Engineer: The target is a STAS/SEC14 domain-containing protein from Hymenobacter, possibly just one domain of it: MMPLLYFENAMGRVLEHPNGYALIRYHAGKRTLADVQDLLTNLGRLLQKRGWFKLLSDQRLLSPLSEEEQALILDYWQARQFMFGATVGAVLLANNHNTRLSFARVREQAHGSLRYHQFDSELAADVWLRQLER

The starting design is a 77-residue minibinder: MKKKSKKKLKKIRKKFLVNVLFDNFKDYLAQNSSSSSSSSSSIISALEDIKSFLMSSKQDGILDAFEKAVKDFLKKR

Predicted starting complex, target first:
């Protein structure tokens, strides 16, 4: 079965994965702060629509996060924690070193509102996500 | 200047955070309503949960802006 496209903009695609998690595939290149806001908003709506708490975040093509983007992402996940609890994520590590550093800063500041584990392959991430229980 | 850019970012973050909180609030109401009319106590409980989160927030004015957005939403119902 193939993932079903839920939303797409300049920042990336949000998909419904048949194994019961949201999948984000980030695009390379430029984006706006509005693109970040819209992507995160639609991710949250998908998670709510399906009653899901799992995410596969494919960051391999993602360009470095600006300070502004880091702040919005942090705000987003902290705001969701109080209503829906923590989301558990698998991250496919970015190819860009500076992207890896900028995402690590967000993860550190999130303090468990979004818990991530890092993977080198999509297969390993999928297997891990499928095994997770609440 | 960085100070001017920081002030602009603070406004963008405030609006985004309020929008996210309002979306969460609407989803909470949809989950906890069995009819088209929602009870006042269910709405107040959701507001109290979100206010508790915002009281730990370092961003000035978010609580007031969110309360305004929710009150405007309730007036439309």
């Amino acid at each position: 079965m193939m993932p079903l496209l839920y939303f797409e903009n300049a920042m990336g695609r949000v998909l419904e994965h048949p194994n019961g998690y949201a999948l984000i595939r980030y695009h390379a290149g430029k984006r706006t702060l509005a693109d970040v806001q819209d992507l995160l908003t639609n991710l949250g709506r998908l998670l709510q629509k399906r009653g899901w708490f799992k995410l596969l975040s494919d960051q391999r093509l993602l360009s470095p996060l600006s300070e502004e983007e880091q702040a919005l992402i942090l705000d987003y996940w902290q705001a969701r924690q109080f209503m829906f609890g923590a989301t558990v994520g698998a991250v496919l590590l970015a190819n860009n070193h500076n992207t890896r550093l900028s995402f690590a800063r967000v993860r550190e500041q999130a303090h468990g509102s979004l818990r991530y584990h890092q993977f080198d392959s999509e297969l390993a991430a999928d297997v891990w996500l499928r095994q997770l229980e609440r | 200047m960085k100070k001017k850019s920081k002030k602009k970012l603070k406004k963008i973050r405030k609006k985004f955070l309020v929008n996210v909180l309002f979306d969460n609030f609407k989803d909470y109401l949809a989950q906890n309503s069995s009819s088209s009319s929602s009870s006042s106590s269910s709405i107040i409980s959701a507001l109290e949960d979100i206010k508790s989160f915002l009281m730990s927030s370092k961003q000035d004015g978010i609580l007031d802006a969110f309360e305004k957005a929710v009150k405007d939403f309730l007036k439309k119902r």

How does it sit on the target?

Analyst: All structures and outcomes here are computed predictions, not measurements. The binder lays its first helix across a helical face of the target. Binder L9 meets target E68, and binder R13 forms a salt bridge with target D75. Binder F16 nestles among target Q37, L40, L72 and Y76, while binder V20, L21 and N24 follow the target surface from Y76 to F84. Farther along, binder D23 pairs with target R45. From the second helix, binder I50 and F53 reach target M83 and F82, respectively. This is our working design, and mutations carry forward only when a variant beats it.

Engineer: Do S to Y at position 5 and F to V at position 16 impair the binder's predicted binding?

Analyst: Yes, predicted binding is severely impaired, and the variant has no reliable placement. Binder S5 makes no steady target contact, whereas binder F16 fills a largely nonpolar site. A small, branched valine probably leaves that site underfilled, though the two mutations cannot be separated.

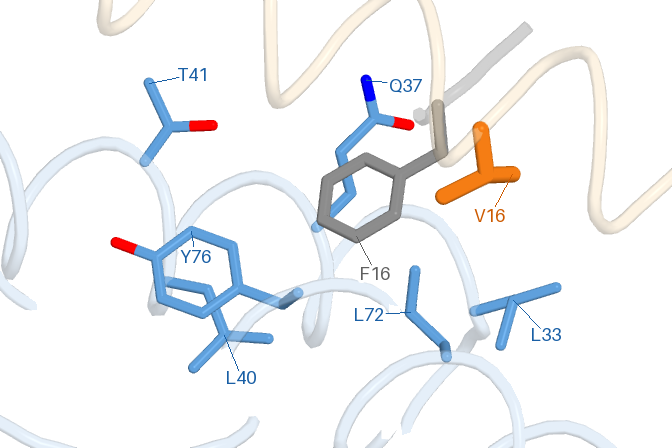
F to V at binder position 16 near target Q37, L40, L72 and Y76, with the old side chain gray, the new one orange and target residues blue. Each close-up shows one of several predicted models, with close polar atoms joined by dashes; the discussion ignores those that don't recur across predictions.

Engineer: What do L to N at position 9 and V to T at position 20 mean for target engagement?

Analyst: Predicted engagement is weaker. Binder N9 stays against target E68 and adds a hydrogen bond to it, and binder T20 rests on target Y76 as valine does. Both mutations make the first helix more polar, so the new bond may not repay the cost of stripping water from these side chains.

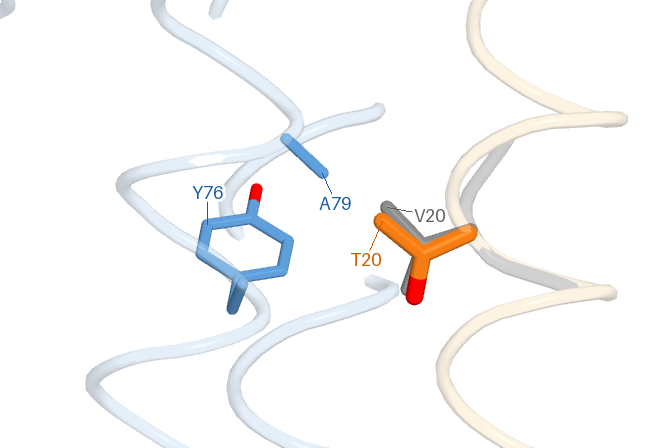
V to T at binder position 20, beside target Y76 and A79.

Engineer: How do F to L at position 16 and D to T at position 27 affect complex formation?

Analyst: Complex formation is predicted to be strongly disfavoured, with no dependable pose. Leucine is hydrophobic but lacks the broad ring that binder F16 sets against target L40, L72 and Y76. Threonine also replaces the aspartate that meets target Q48, and suits a helix poorly. Either could contribute.

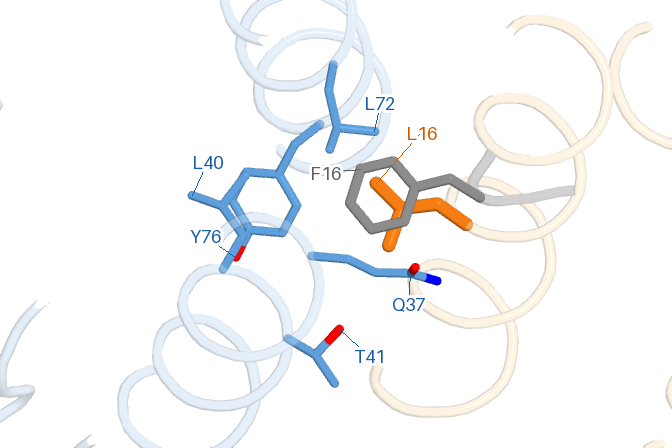
F to L at binder position 16, with target Q37, L40, L72 and Y76.

Engineer: Is predicted binding harmed by L to R at position 9 with N to R at position 24?

Analyst: Yes, predicted binding falls sharply, and the binder's position becomes uncertain. Arginine at 9 might seem a natural partner for target E68, but no such pairing can be established. At 24, it brings a charge to the nonpolar target M83 and F84, plausibly a poor match.

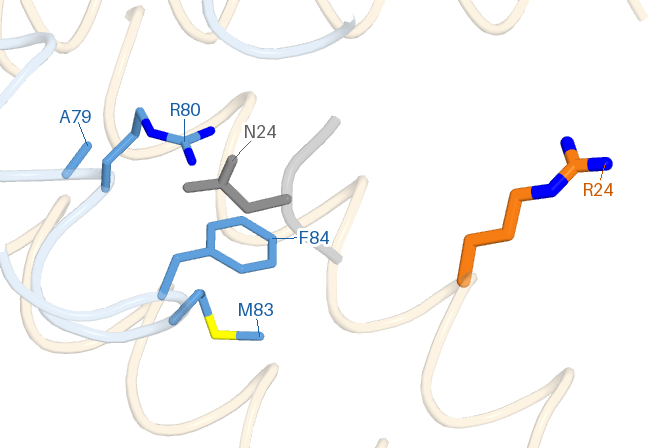
N to R at binder position 24, overlaid on the earlier design's pose near target R80, M83 and F84.

Engineer: What happens to engagement with F to L at position 16 and F to Y at position 53?

Analyst: The prediction is much weaker engagement, without a trustworthy pose. The second helix keeps an aromatic ring where it meets target F82, but the first loses its ring beside target Y76. Leucine at 16 has now fared badly with different partners, which casts suspicion on it.

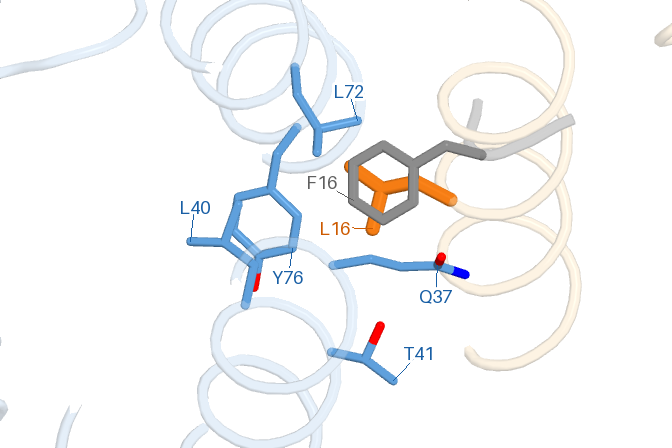
F to L at binder position 16, near target L40, T41, L72 and Y76.

Engineer: What is the outlook for the complex with F to Y at position 16 and D to K at position 27?

Analyst: It is predicted to be heavily disfavoured, and no clear arrangement emerges. Tyrosine keeps the ring at 16 but adds a hydroxyl that may not fit near target L40 and L72. Lysine reverses the binder's charge beside target Q48, so the loss cannot be assigned to tyrosine alone.

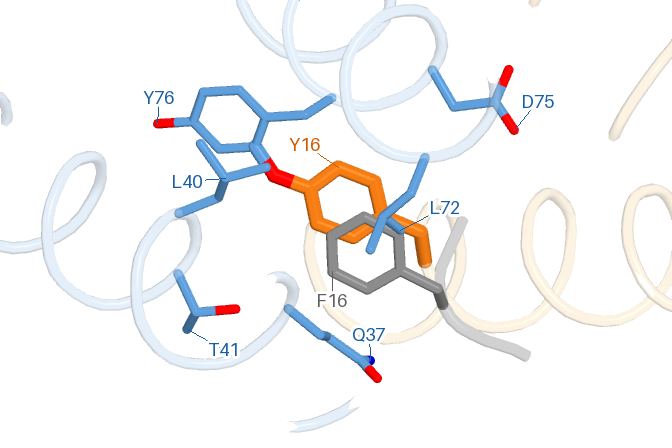
F to Y at binder position 16, with target L40, L72, D75 and Y76.

Engineer: Do N to Y at position 24 and F to W at position 53 impair predicted binding?

Analyst: Yes, binding is predicted to suffer, and the placement is unreliable. Both side chains grow, one facing target M83 and F84 and the other facing target F82. Aromatic groups could suit those neighbours, and without a firm pose the contacts cannot explain the loss.

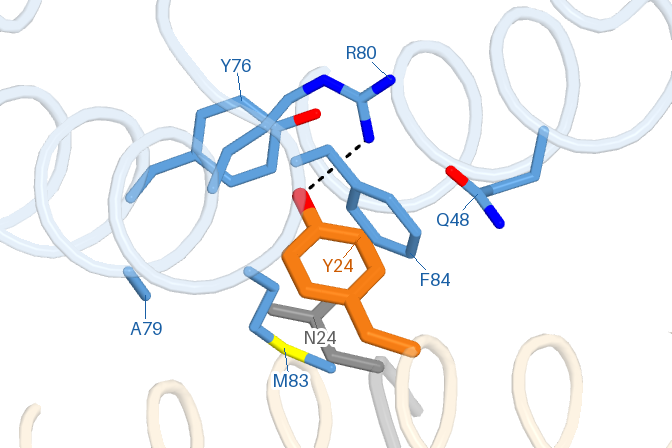
N to Y at binder position 24, near target R80, M83 and F84.

Engineer: What follows for engagement from R to W at position 13 and D to Y at position 27?

Analyst: Far weaker engagement is predicted, with no settled pose. Binder R13 lies along target A71 and L72 and pairs its charged tip with target D75. Tryptophan cannot make that salt bridge, a plausible cost, although the bulky tyrosine near target Q48 may also matter.

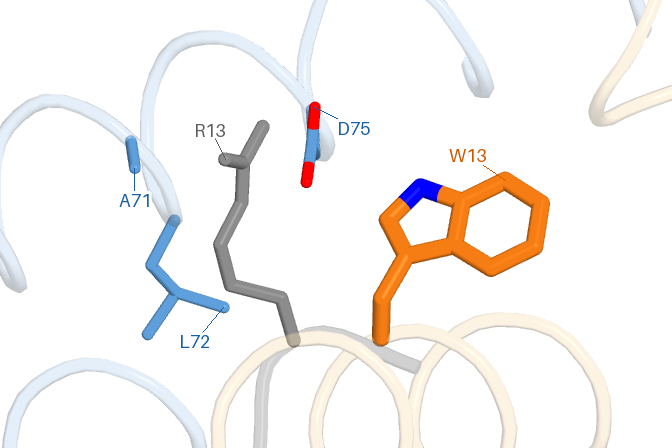
R to W at binder position 13, beside target A71, L72 and D75.

Engineer: How does complex formation respond to F to L at both positions 16 and 53?

Analyst: It is predicted to be strongly disfavoured, and the binder cannot be placed with confidence. Each helix gives up a ring, one beside target Y76 and the other beside target F82. Hydrophobic character alone seems insufficient, at least when both positions shrink together.

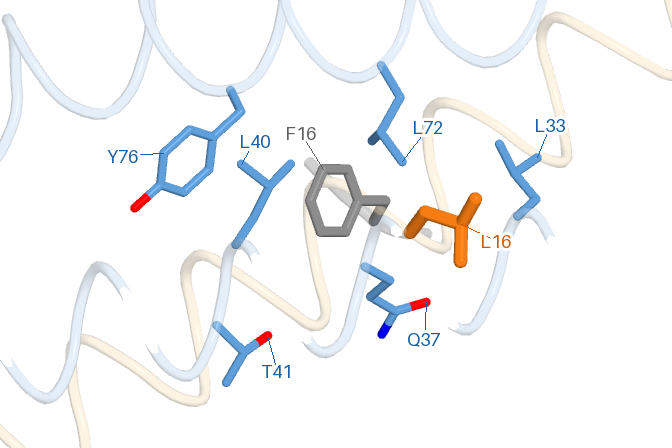
F to L at binder position 16, with target L33, L40, L72 and Y76.

Engineer: Does predicted binding suffer from L to H at position 9 and Q to R at position 59?

Analyst: Yes, predicted binding is impaired, and the pose is doubtful. Histidine puts a rigid, polar ring where binder L9 leans on target E68. Binder Q59, in a loop, only grazes target D75, and there is no dependable sign that arginine makes a salt bridge there.

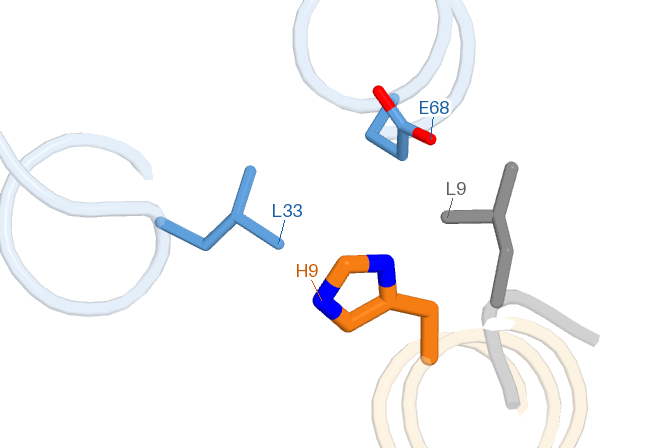
L to H at binder position 9, near target L33 and E68.

Engineer: What is the consequence for engagement of N to H at position 24 and F to Y at position 53?

Analyst: Probably little change in predicted engagement. Binder H24 keeps target M83 and F84 and adds target G44, and binder L21 now reaches target M83. Binder Y53, however, has no steady contact, where phenylalanine meets target F82. Gains and losses may cancel, and the starting design remains the working design.

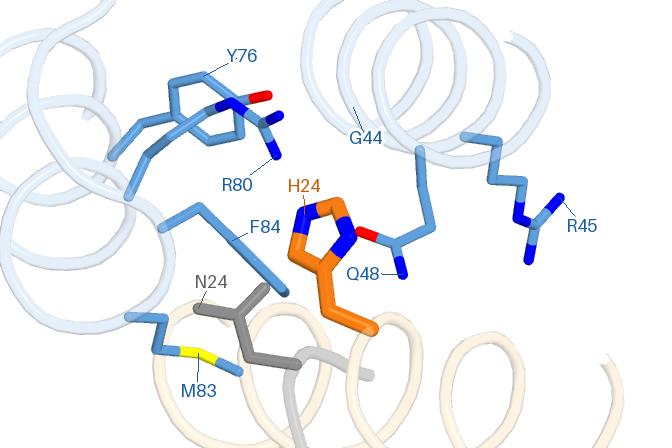
N to H at binder position 24, with target G44, M83 and F84.

Engineer: What do L to V at position 9 and F to Y at position 53 do to complex formation?

Analyst: It is predicted to be greatly disfavoured, with no credible pose. Since tyrosine at 53 is tolerated alongside histidine at 24, valine is the likelier cause. It is shorter than leucine and less comfortable in a helix, and may fall short of target E68.

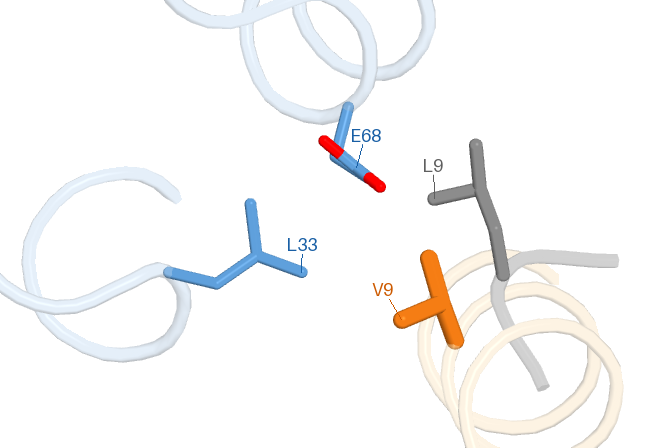
L to V at binder position 9, near target L33 and E68.

Engineer: Do L to F at position 21 and N to F at position 24 impair predicted binding?

Analyst: No, they improve predicted binding. Binder F21 keeps leucine's contact with target A79 and extends to target M83. Binder F24 retains target M83 and F84 while spreading onto target Y76, A79 and R80. The rings probably bury this largely nonpolar patch more fully, though neither can be credited alone. The gain comes despite binder K26 now lying near the like-charged target R45. Both mutations enter the working design.

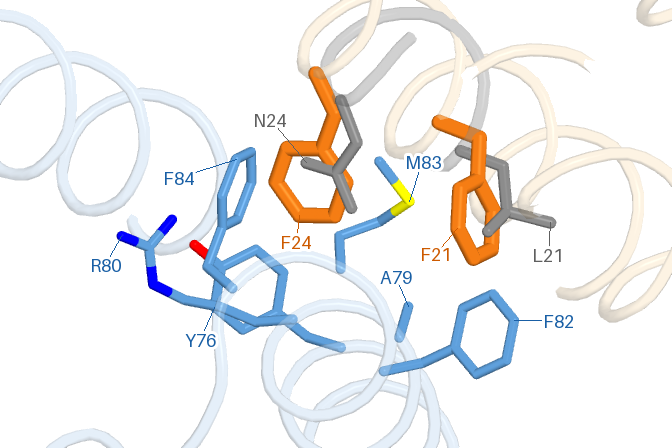
L to F at binder position 21 and N to F at position 24, with target Y76, A79, R80, M83 and F84.

Engineer: How is engagement affected by L to Y at position 17 and F to Y at position 24?

Analyst: Predicted engagement is much weaker, and the pose becomes unreliable. Binder L17 only brushes target D75 and A79, and tyrosine may crowd that spot. At 24, the added hydroxyl may sit badly in the patch around target M83. That would fit the earlier tyrosine variant there, but neither isolates it.

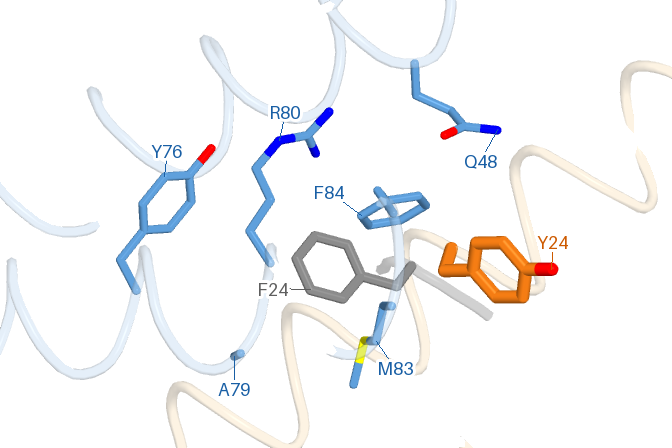
F to Y at binder position 24, near target Y76, R80, M83 and F84.

Engineer: What becomes of the complex with F to Q at position 16 and F to V at position 53?

Analyst: Its formation is predicted to be strongly disfavoured, leaving no convincing placement. Glutamine brings a polar amide to the site lined by target L40 and L72. Valine removes the ring that, in the working design, spans target Q78, A79 and F82. Both probably sacrifice nonpolar burial.

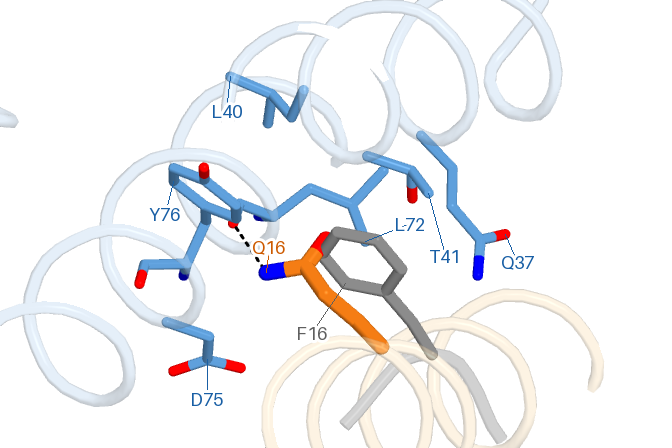
F to Q at binder position 16, with target Q37, L40, L72 and Y76.

Engineer: Is predicted binding impaired by D to S at position 49 and F to R at position 53?

Analyst: Yes, predicted binding is weaker. Binder D49 and F53 both touch target F82, but neither replacement holds a steady contact, and binder I50 loses target M83. The second helix appears to loosen its grip. Binder Q31 gains a hydrogen bond to the backbone of target Q48, and binder K26 no longer sits near target R45, but these apparently do not compensate.

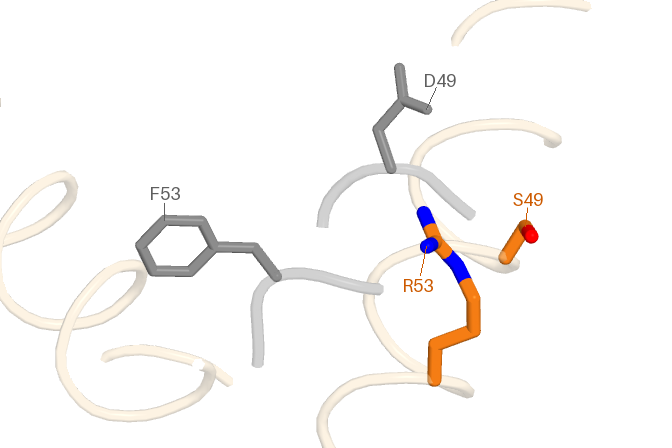
D to S at binder position 49 and F to R at position 53, with the old binder overlaid on the new pose and no target residue close enough to draw.

Engineer: What is expected for engagement with L to R at position 9 and V to F at position 20?

Analyst: Much weaker predicted engagement, with the binding arrangement unresolved. Arginine again brings no evident benefit near target E68. Binder V20 already rests against target Y76, so a phenylalanine may have too little room, though the arginine could account for the loss by itself.

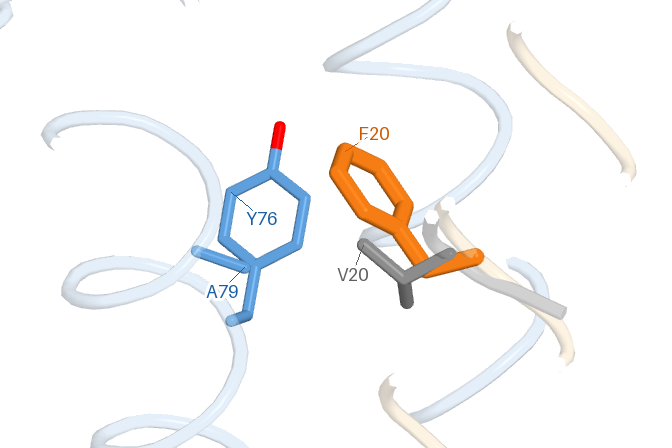
V to F at binder position 20, beside target Y76 and A79.

Engineer: How do L to M at position 9 and F to Y at position 53 affect complex formation?

Analyst: Complex formation is predicted to be favoured. Binder M9 keeps target E68 and also reaches target L72, plausibly because methionine is long, flexible and nonpolar. Binder Y53 holds target A79 and F82 but lets go of target Q78. The contacts point toward methionine, although no variant tests it alone. Both mutations join the working design.

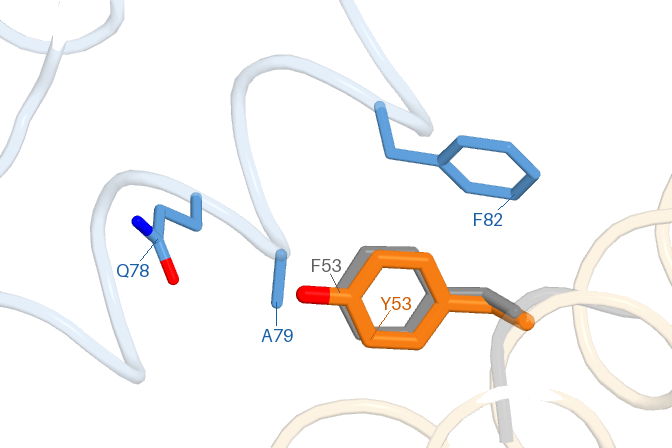
F to Y at binder position 53, with target Q78, A79 and F82.

Engineer: Do K to L at position 4 and S to K at position 57 impair predicted binding?

Analyst: Yes, predicted binding declines. Neither original residue has a steady target contact. Binder L4 merely skims target L33 and E68, and binder K57, on the second helix, skims target Q78. Binder K26 is no longer near target R45, but binder Y28 loses target M83 and F84, which may outweigh those marginal gains.

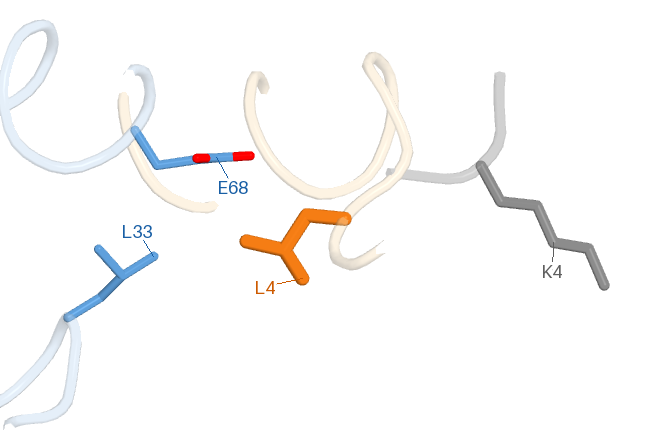
K to L at binder position 4 near target L33 and E68, with the old binder overlaid on the new pose.

Engineer: Which design comes out best overall?

Analyst: The working design carrying M9, F21, F24 and Y53. It has a confidently modelled interface and is predicted to bind far better than the start. Its sequence is: MKKKSKKKMKKIRKKFLVNVFFDFFKDYLAQNSSSSSSSSSSIISALEDIKSYLMSSKQDGILDAFEKAVKDFLKKR

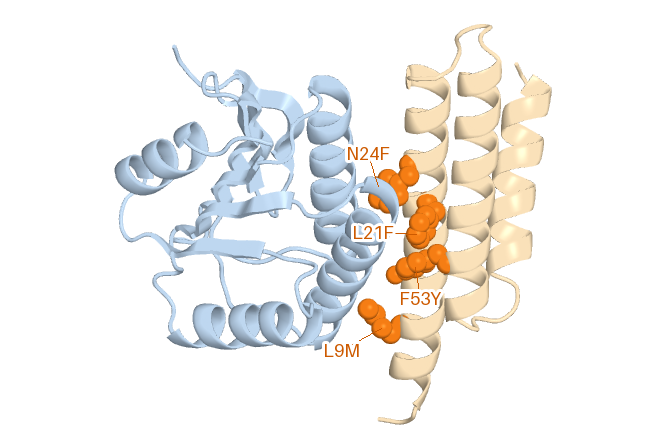
The final complex, with the target pale blue, the binder pale orange and side chains that differ from the start as orange spheres.

Engineer: What does this target want from a binder?

Analyst: The predictions favour a mostly nonpolar stripe along the first helix, with salt bridges toward either end. They favour phenylalanine at binder position 16, among target Q37, L40, L72 and Y76, and a pair of phenylalanines at 21 and 24 over the patch around target A79 and M83. Position 9 appears to suit a long, nonpolar side chain that reaches target L72, and position 20 a compact, nonpolar one against target Y76. The best design keeps binder R13 paired with target D75, binder D23 with target R45, and binder Y28 against target M83 and F84. Its second helix holds target F82 with D49 and an aromatic ring at 53, and target M83 with I50.

The predictions discourage replacing binder F16, even with leucine or tyrosine. They also discourage polar, charged or short side chains at 9, arginine or tyrosine at 24, and giving up the ring at 53. Because every variant changes two positions, these preferences are inferences from paired mutations.